The target is the small, acid-soluble spore protein Tlp from Paenibacillaceae.

Target sequence: MAKPDDRSDNVAKLKQMIANTQQNISQTKDYLKAHEDEISNKERSDLQNKNARRENSIDSFSSEIEDELQ

Starting antibody Fv, numbered sequentially along each chain: VH: QVQLVQSGAEVKKPGASVKVSCKASGYTLTFPPIHWVRQAPGQGLEWMGRINPNYGRTKYAPRLQDRVTMTRDTSTSTVYMELSSLRSEDTAVYYCARNWYWYGFDYWGQGTTVTVSS VL: DVVMTQSPLSLPVTLGQPASISCKSSQSIDPNDLLTSLHWFQQRPGQSPRRLIYKISNRASGVPDRFSGSGSGTDFTLKISRVEAEDVGVYYCMQKWLTRATFGQGTRLEIK

Computed backbone of the complex, before any changes:
């Protein structure tokens, strides 16, 4: 017997990972704005690069959702 | 300043292939994804697919999936779109566009005219 | 397979008068959903498209405030409060869903 909802559980999990990752992106953007005059160029670059990696993760999760819905 | 510069116009015969380049400047081509959109003469915009330049991961429109290939060269900040088995219906202006995730296509290349004729 | 349907396809307008372009999606769009979004582009004659409105109602940088976007569900509207000569061109709506995009057919705005 195939288990009910296996594919829907995967999509729901991926959607939650996207939401969590977006929250982290938003928090980092807010931090950068609030501390704009205090942050070193290195720290700014490191945090921006971390957000770039998070954005790439959202792209990967989105691609995985598309694969699950096929 | 962000800029997408495309390769020059191409004239091809039916059955040939064309490879159009899109070079990014003013930022490092590591994110965001680059989309390809074409426009036949007098017609609307048709989405062809996109590439994430960090991994080279691609998604293609189903109508073109068997003929289109998108690649990237991170050392030159360039993405490529190759369309094979060309037909006269593939005559179009081909655009690359940068996708800023849910903010739409914020920068567009100048377009590359591809003419397919006998 | 999302389908975007624009109306009208041809829109002659008197200078200084308002213009309204409708876009209907075959799939509902939630403005709070990070997985989908709706955008508007302008293509002037002989030019590449440019972003006008993103996420239904946000004007892109450098777009005059006479342009506005609205809508919800499956029905979306681009309005120009007072048409100027520089507004001649073709207007496209586009839905982005996950990694994919779909354009409407375009609306050709012209001065009569």
């Amino acid at each position: 017997m195939a288990k009910p909802d296996d594919r829907s559980d995967n999509v729901a999990k991926l959607k939650q990972m996207i939401a969590n990752t977006q929250q982290n992106i938003s928090q980092t953007k807010d931090y950068l704005k609030a501390h704009e005059d205090e942050i070193s160029n290195k720290e700014r670059s490191d945090l921006q690069n971390k957000n770039a990696r998070r954005e790439n993760s959202i792209d990967s999760f989105s691609s995985e959702i598309e694969d699950e819905l096929q | 300043q962000v800029q997408l510069v495309q390769s020059g116009a191409e004239v091809k015969k039916p059955g040939a292939s064309v490879k159009v380049s899109c070079k990014a400047s003013g930022y490092t081509l590591t994110f965001p994804p680059i989309h390809w959109v074409r426009q036949a003469p007098g017609q609307g915009l048709e989405w062809m697919g996109r590439i994430n330049p960090n991994y080279g991961r691609t998604k293609y429109a189903p109508r073109l999936q068997d003929r289109v290939t998108m690649t990237r060269d991170t050392s030159t900040s360039t993405v490529y779109m190759e369309l094979s088995s060309l037909r006269s219906e593939d005559t179009a202006v081909y655009y690359c566009a940068r996708n800023w995730y849910w903010y739409g296509f914020d920068y567009w290349g100048q377009g590359t005219t591809v003419t397919v004729s006998s | 397979d999302v389908v975007m349907t624009q109306s009208p396809l041809s829109l002659p307008v008197t200078l200084g008068q308002p213009a309204s372009i409708s876009c209907k999606s075959s799939q509902s769009i939630d403005p709070n959903d990070l997985l989908t979004s709706l955008h508007w582009f302008q293509q002037r004659p002989g030019q590449s498209p440019r972003r006008l409105i993103y996420k239904i109602s946000n004007r892109a940088s450098g777009v005059p405030d006479r342009f506005s976007g609205s809508g919800s569900g499956t029905d979306f509207t681009l309005k120009i409060s007072r048409v100027e000569a520089e507004d001649v061109g073709v207007y496209y709506c586009m839905q982005k869903w996950l990694t994919r995009a779909t354009f409407g057919q375009g609306t050709r705005l012209e001065i009569k």

All structures and binding changes here are computed predictions, not measurements.

Q: Judge the VH N52Y variant: does predicted binding to Tlp drop?

A: Yes, it drops sharply. In CDR-H2, VH Asn52 hydrogen-bonds to Tlp Asn56 and Asp59. A small amide can both donate and accept hydrogen bonds, and tyrosine is probably too bulky to serve the same partners, though the variant has no reliable pose to confirm this. The starting design remains the running best.

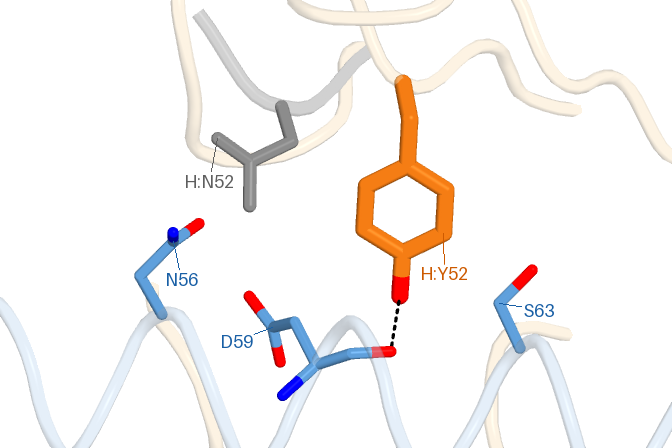
VH N52Y, with the old side chain in gray, the new one in orange, and Tlp Asn56, Asp59 and Ser63 in blue. Throughout, dashed lines are the polar contacts of just the one model drawn; the discussion ignores those that don't recur across predictions.

Q: Is VL L35D predicted to bind better, worse, or the same as the running best?

A: Worse. VL Leu35, in CDR-L1, rests against Tlp Lys15. Aspartate might seem a natural partner for lysine, but the variant cannot be placed with confidence. Leucine may suit the greasy stem of that lysine, and it stays.

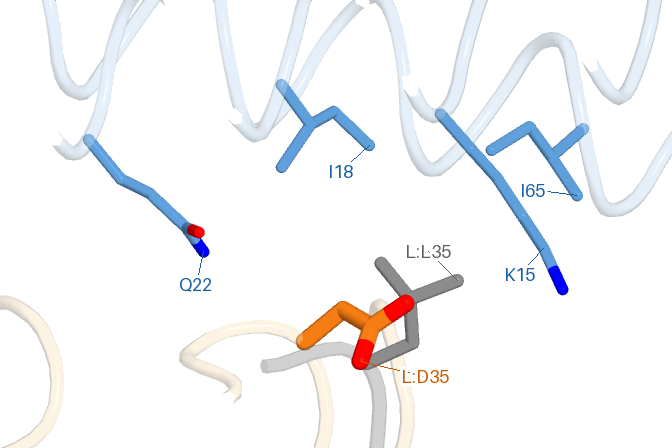
VL L35D beside Tlp Lys15, Ile18, Gln22 and Ile65.

Q: Is VH K59Y harmful or helpful?

A: Harmful, by the prediction. VH Lys59 in CDR-H2 lies against Tlp Ser63 and forms salt bridges with Glu66 and Asp67. Where tyrosine would sit is uncertain, but losing a positive charge beside this acidic pair is a likely cost. Lysine is retained.

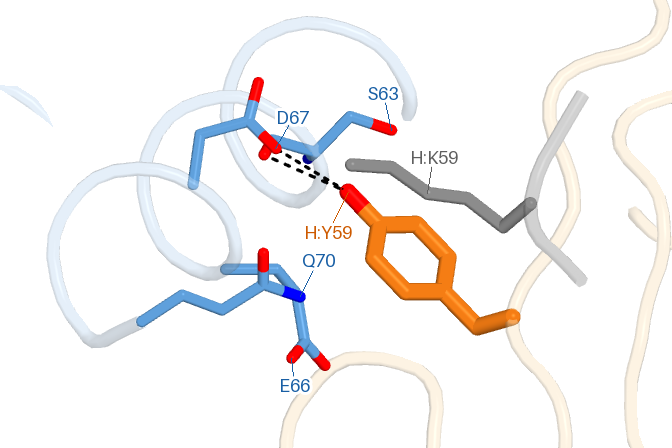
VH K59Y with Tlp Ser63, Glu66, Asp67 and Gln70.

Q: Judge VH P32Y: does modelled binding fall?

A: No, it climbs. VH Pro32 in CDR-H1 has no consistent contact with Tlp, and tyrosine only grazes Tlp Asn56, so the benefit may come through its neighbours. VH Thr30 gains a backbone hydrogen bond to Tlp Asn56, VH Pro33 meets Tlp Asp59, and VH Phe31 trades Tlp Glu55 and Asn56 for Asn49. VH Asn54 loses its packing against Tlp Asn56. The mutation is carried forward.

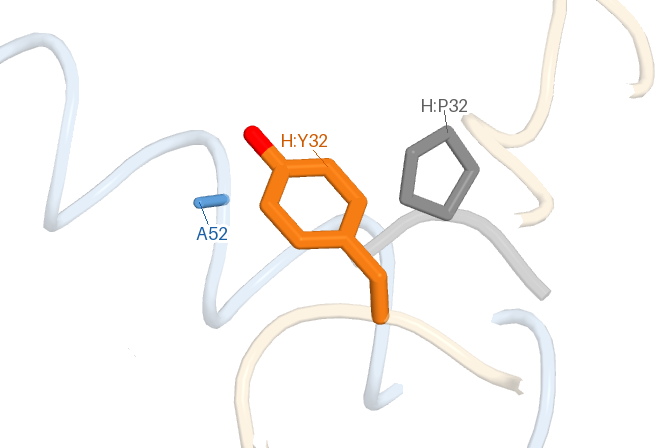
VH P32Y near Tlp Ala52.

Q: Does VL W97N come out better, worse, or the same as the running best?

A: Far worse in the prediction, so it is set aside. VL Trp97 in CDR-L3 leans on Tlp Leu69, and with asparagine no dependable binding arrangement emerges. A small polar group is plausibly a poor substitute for a broad aromatic ring here.

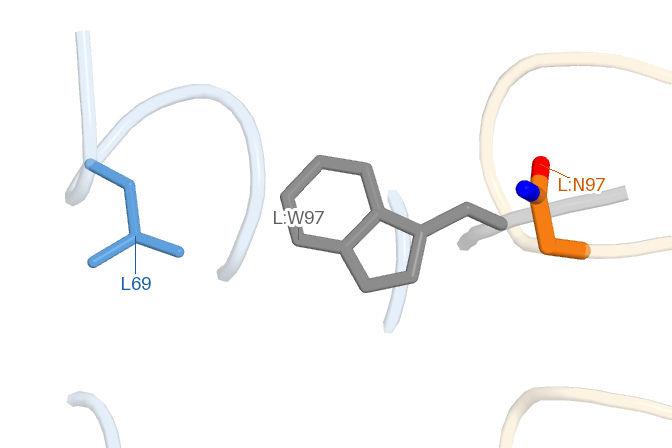
VL W97N next to Tlp Leu69.

Q: Is VL W97Y harmful or helpful?

A: Neither, apparently: predicted binding is about the same. Tyrosine gives up tryptophan's contact with Tlp Leu69 and just brushes Tlp Glu66. That suggests an aromatic ring in this loop matters more than the particular contact it makes. The running best keeps tryptophan.

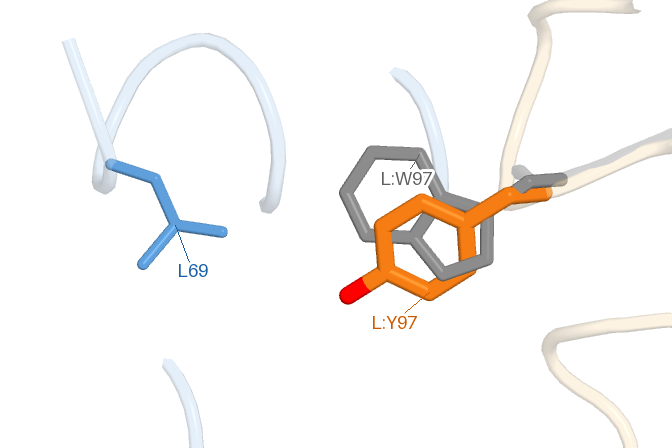
VL W97Y next to Tlp Leu69.

Q: Judge the VL W97T variant: does computed binding drop?

A: Yes, steeply. With threonine replacing the tryptophan that meets Tlp Leu69, the complex has no trustworthy pose. Both small polar replacements fare badly while tyrosine holds up, which points to a need for bulk, perhaps to support CDR-L3. Tryptophan stays.

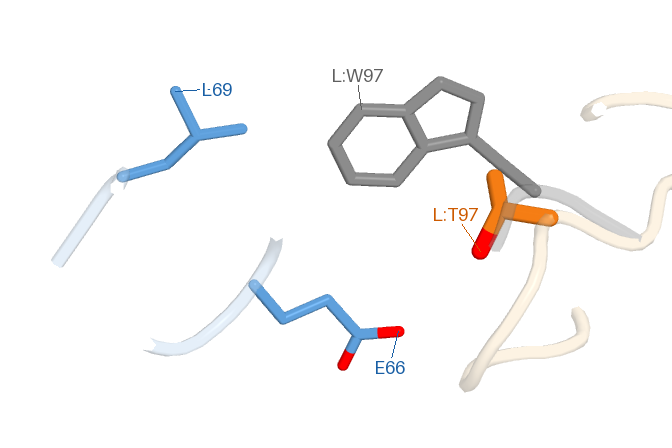
VL W97T laid onto the earlier design's pose, with Tlp Glu66 and Leu69.

Q: Is VH P33L better, worse, or the same for predicted binding?

A: Much worse. Leucine keeps proline's contact between CDR-H1 and Tlp Asp59, but the surroundings shift. Hydrogen bonds from VH Thr30 to Tlp Asn56 and from VH Trp100 to Tlp Glu55 disappear, as does the packing of VH Lys59 against Tlp Glu66. New CDR-H2 contacts, including a salt bridge from VH Arg57 to Tlp Asp59, apparently cannot compensate. The mutation is dropped.

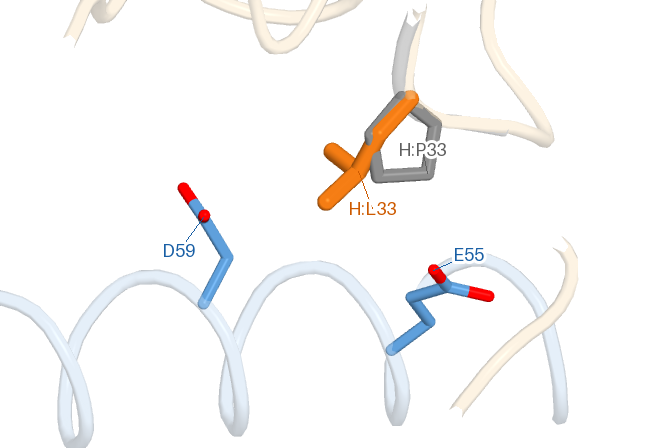
VH P33L with Tlp Glu55 and Asp59, the old binder laid onto the new pose.

Q: Does VH P33T harm or help?

A: It harms predicted binding. Threonine also sits against Tlp Asp59, so the contacts do not explain the loss. Since both replacements fall short, proline's rigid ring may be holding the loop in a useful shape. Proline remains.

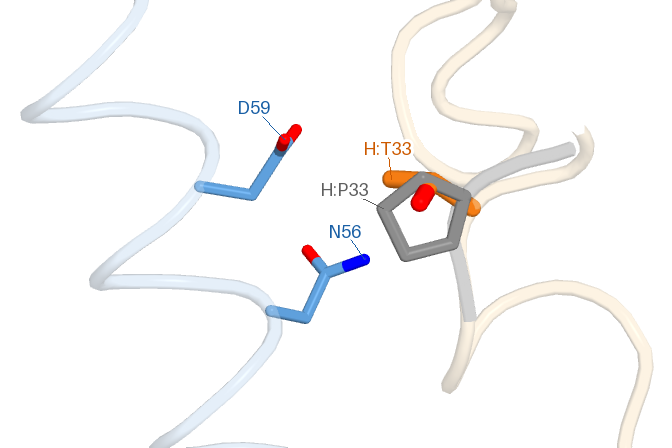
VH P33T beside Tlp Asn56 and Asp59.

Q: Judge VH F31A: is binding expected to weaken?

A: Yes, it is. In the running best, VH Phe31 of CDR-H1 spreads its ring across Tlp Asn49, Ala52 and Arg53. Alanine only skims Tlp Ala52 and Asn56. The lost coverage of the helix probably outweighs new packing between VH Trp100 and Tlp Glu55, and phenylalanine is kept.

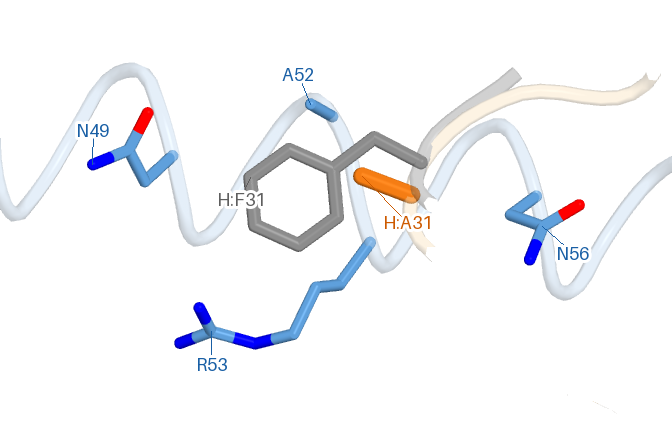
VH F31A with Tlp Asn49, Ala52, Arg53 and Asn56.

Q: How does VL L98N compare with the running best: better, worse, or the same?

A: Far worse, as modelled. VL Leu98 in CDR-L3 nestles among Tlp Ser62, Ile65 and Glu66, whereas the asparagine variant finds no convincing pose. The two side chains are similar in size, so hydrophobic character is probably what this spot needs. Leucine stays.

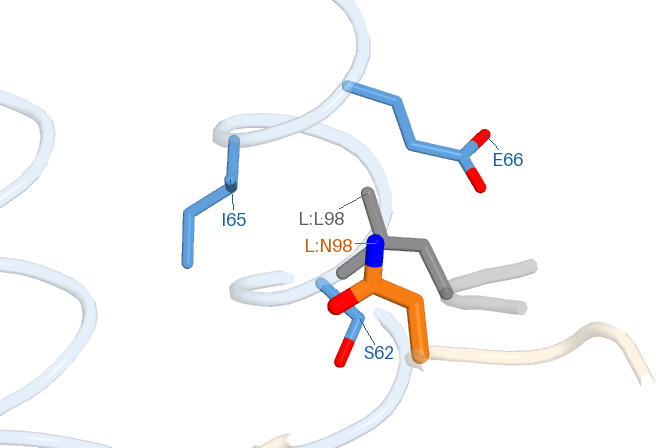
VL L98N among Tlp Ser62, Ile65 and Glu66.

Q: Is VH W102N harmful or helpful?

A: Helpful, with a large predicted gain. VH Trp102 in CDR-H3 presses against Tlp Gln22, while asparagine makes no lasting contact with the target. Elsewhere, VL Leu35 picks up Tlp Ile18 and VL Leu34 loses Tlp Ala19. The contacts alone do not account for so large a change, although the big ring may have been crowding the interface. This variant becomes the running best.

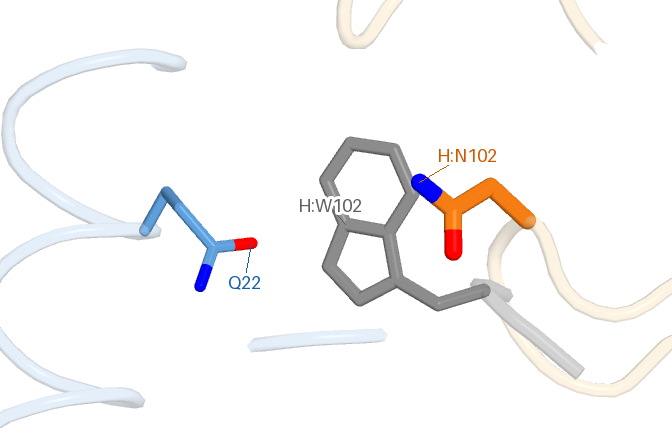
VH W102N near Tlp Gln22.

Q: Judge the VH W100R variant: does predicted binding decline?

A: No, it rises. VH Trp100 in CDR-H3 hydrogen-bonds to Tlp Glu55. Arginine lies along that glutamate and forms a salt bridge with it, a charge pairing that likely explains the gain. VH Tyr32 also settles against Tlp Ala52 and Glu55, and VH Phe31 adds a backbone hydrogen bond to Tlp Asn56, while VH Tyr101 loses its hydrogen bond to Tlp Gln22. The mutation is carried forward.

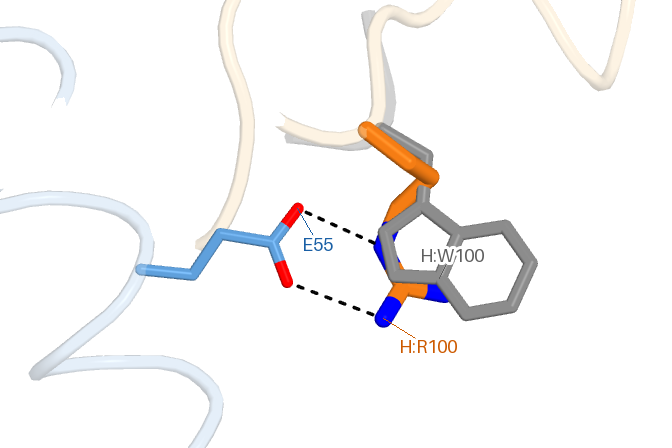
VH W100R beside Tlp Glu55.

Q: Is VH N54K expected to bind better, worse, or the same?

A: About the same. VH Asn54 in CDR-H2 now hydrogen-bonds to Tlp Asn56, and lysine rests against that residue instead. This hydrogen bond seems replaceable, but the running best keeps asparagine.

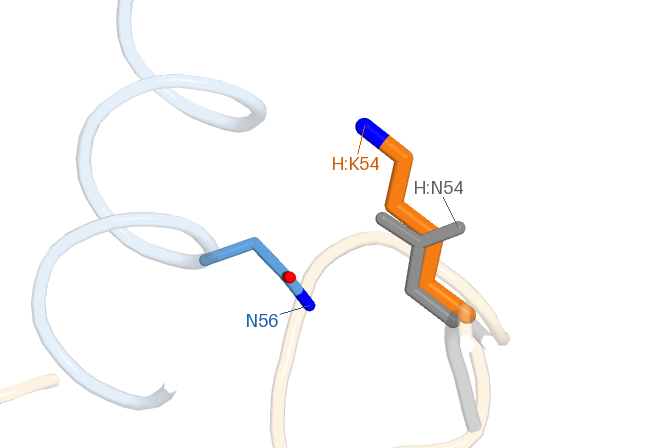
VH N54K next to Tlp Asn56.

Q: Is VH Y103L harmful or helpful?

A: Neither, going by the prediction. VH Tyr103 in CDR-H3 makes only glancing contact with Tlp Lys29, and leucine makes none that persists, so there is probably little to lose. Tyrosine stays.

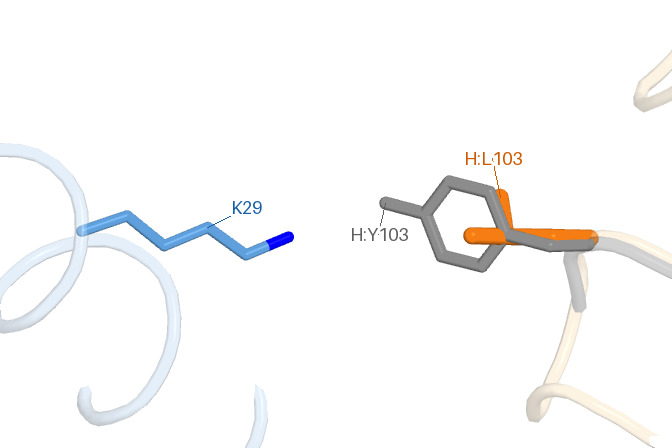
VH Y103L near Tlp Lys29.

The best design overall carries VH P32Y/W100R/W102N and is predicted to bind far better than the start.

Its sequence: VH: QVQLVQSGAEVKKPGASVKVSCKASGYTLTFYPIHWVRQAPGQGLEWMGRINPNYGRTKYAPRLQDRVTMTRDTSTSTVYMELSSLRSEDTAVYYCARNRYNYGFDYWGQGTTVTVSS VL: DVVMTQSPLSLPVTLGQPASISCKSSQSIDPNDLLTSLHWFQQRPGQSPRRLIYKISNRASGVPDRFSGSGSGTDFTLKISRVEAEDVGVYYCMQKWLTRATFGQGTRLEIK

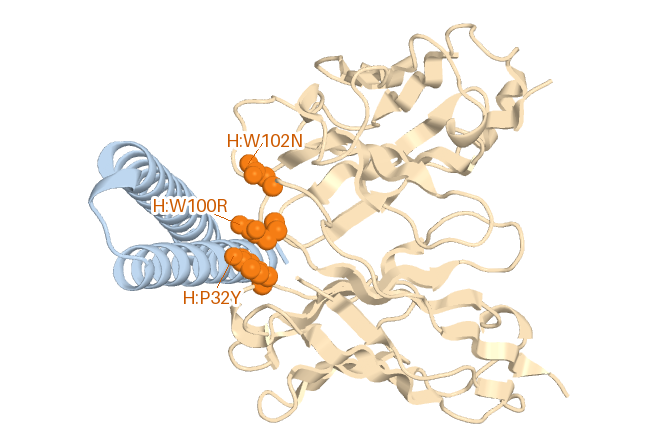
The whole final complex, with Tlp in pale blue, the binder in pale orange, and the VH P32Y/W100R/W102N side chains as orange spheres.

The predictions favor a binder that meets Tlp's acidic helical face with positive charge: VH Arg100 for Tlp Glu55, VH Arg50 for Tlp Asp59, VH Lys59 for Tlp Asp67 and VL Arg100 for Tlp Glu66. Compact polar residues add hydrogen bonds, from VH Asn52 to Tlp Asn56 and Asp59, and from VL Thr99 to Tlp Glu66.

Around these, they favor aromatic rings at VH 31, VH 32 and VL 97, proline at VH 33, and leucines at VL 35 and VL 98. VH 54 and VH 103 each tolerate the substitution tried. The things to avoid are small polar or acidic replacements at the VL hydrophobic positions, trimming VH Phe31, replacing VH Pro33, losing the charge at VH 59, and a bulky ring at VH 52 or VH 102, where asparagine is predicted to do far better.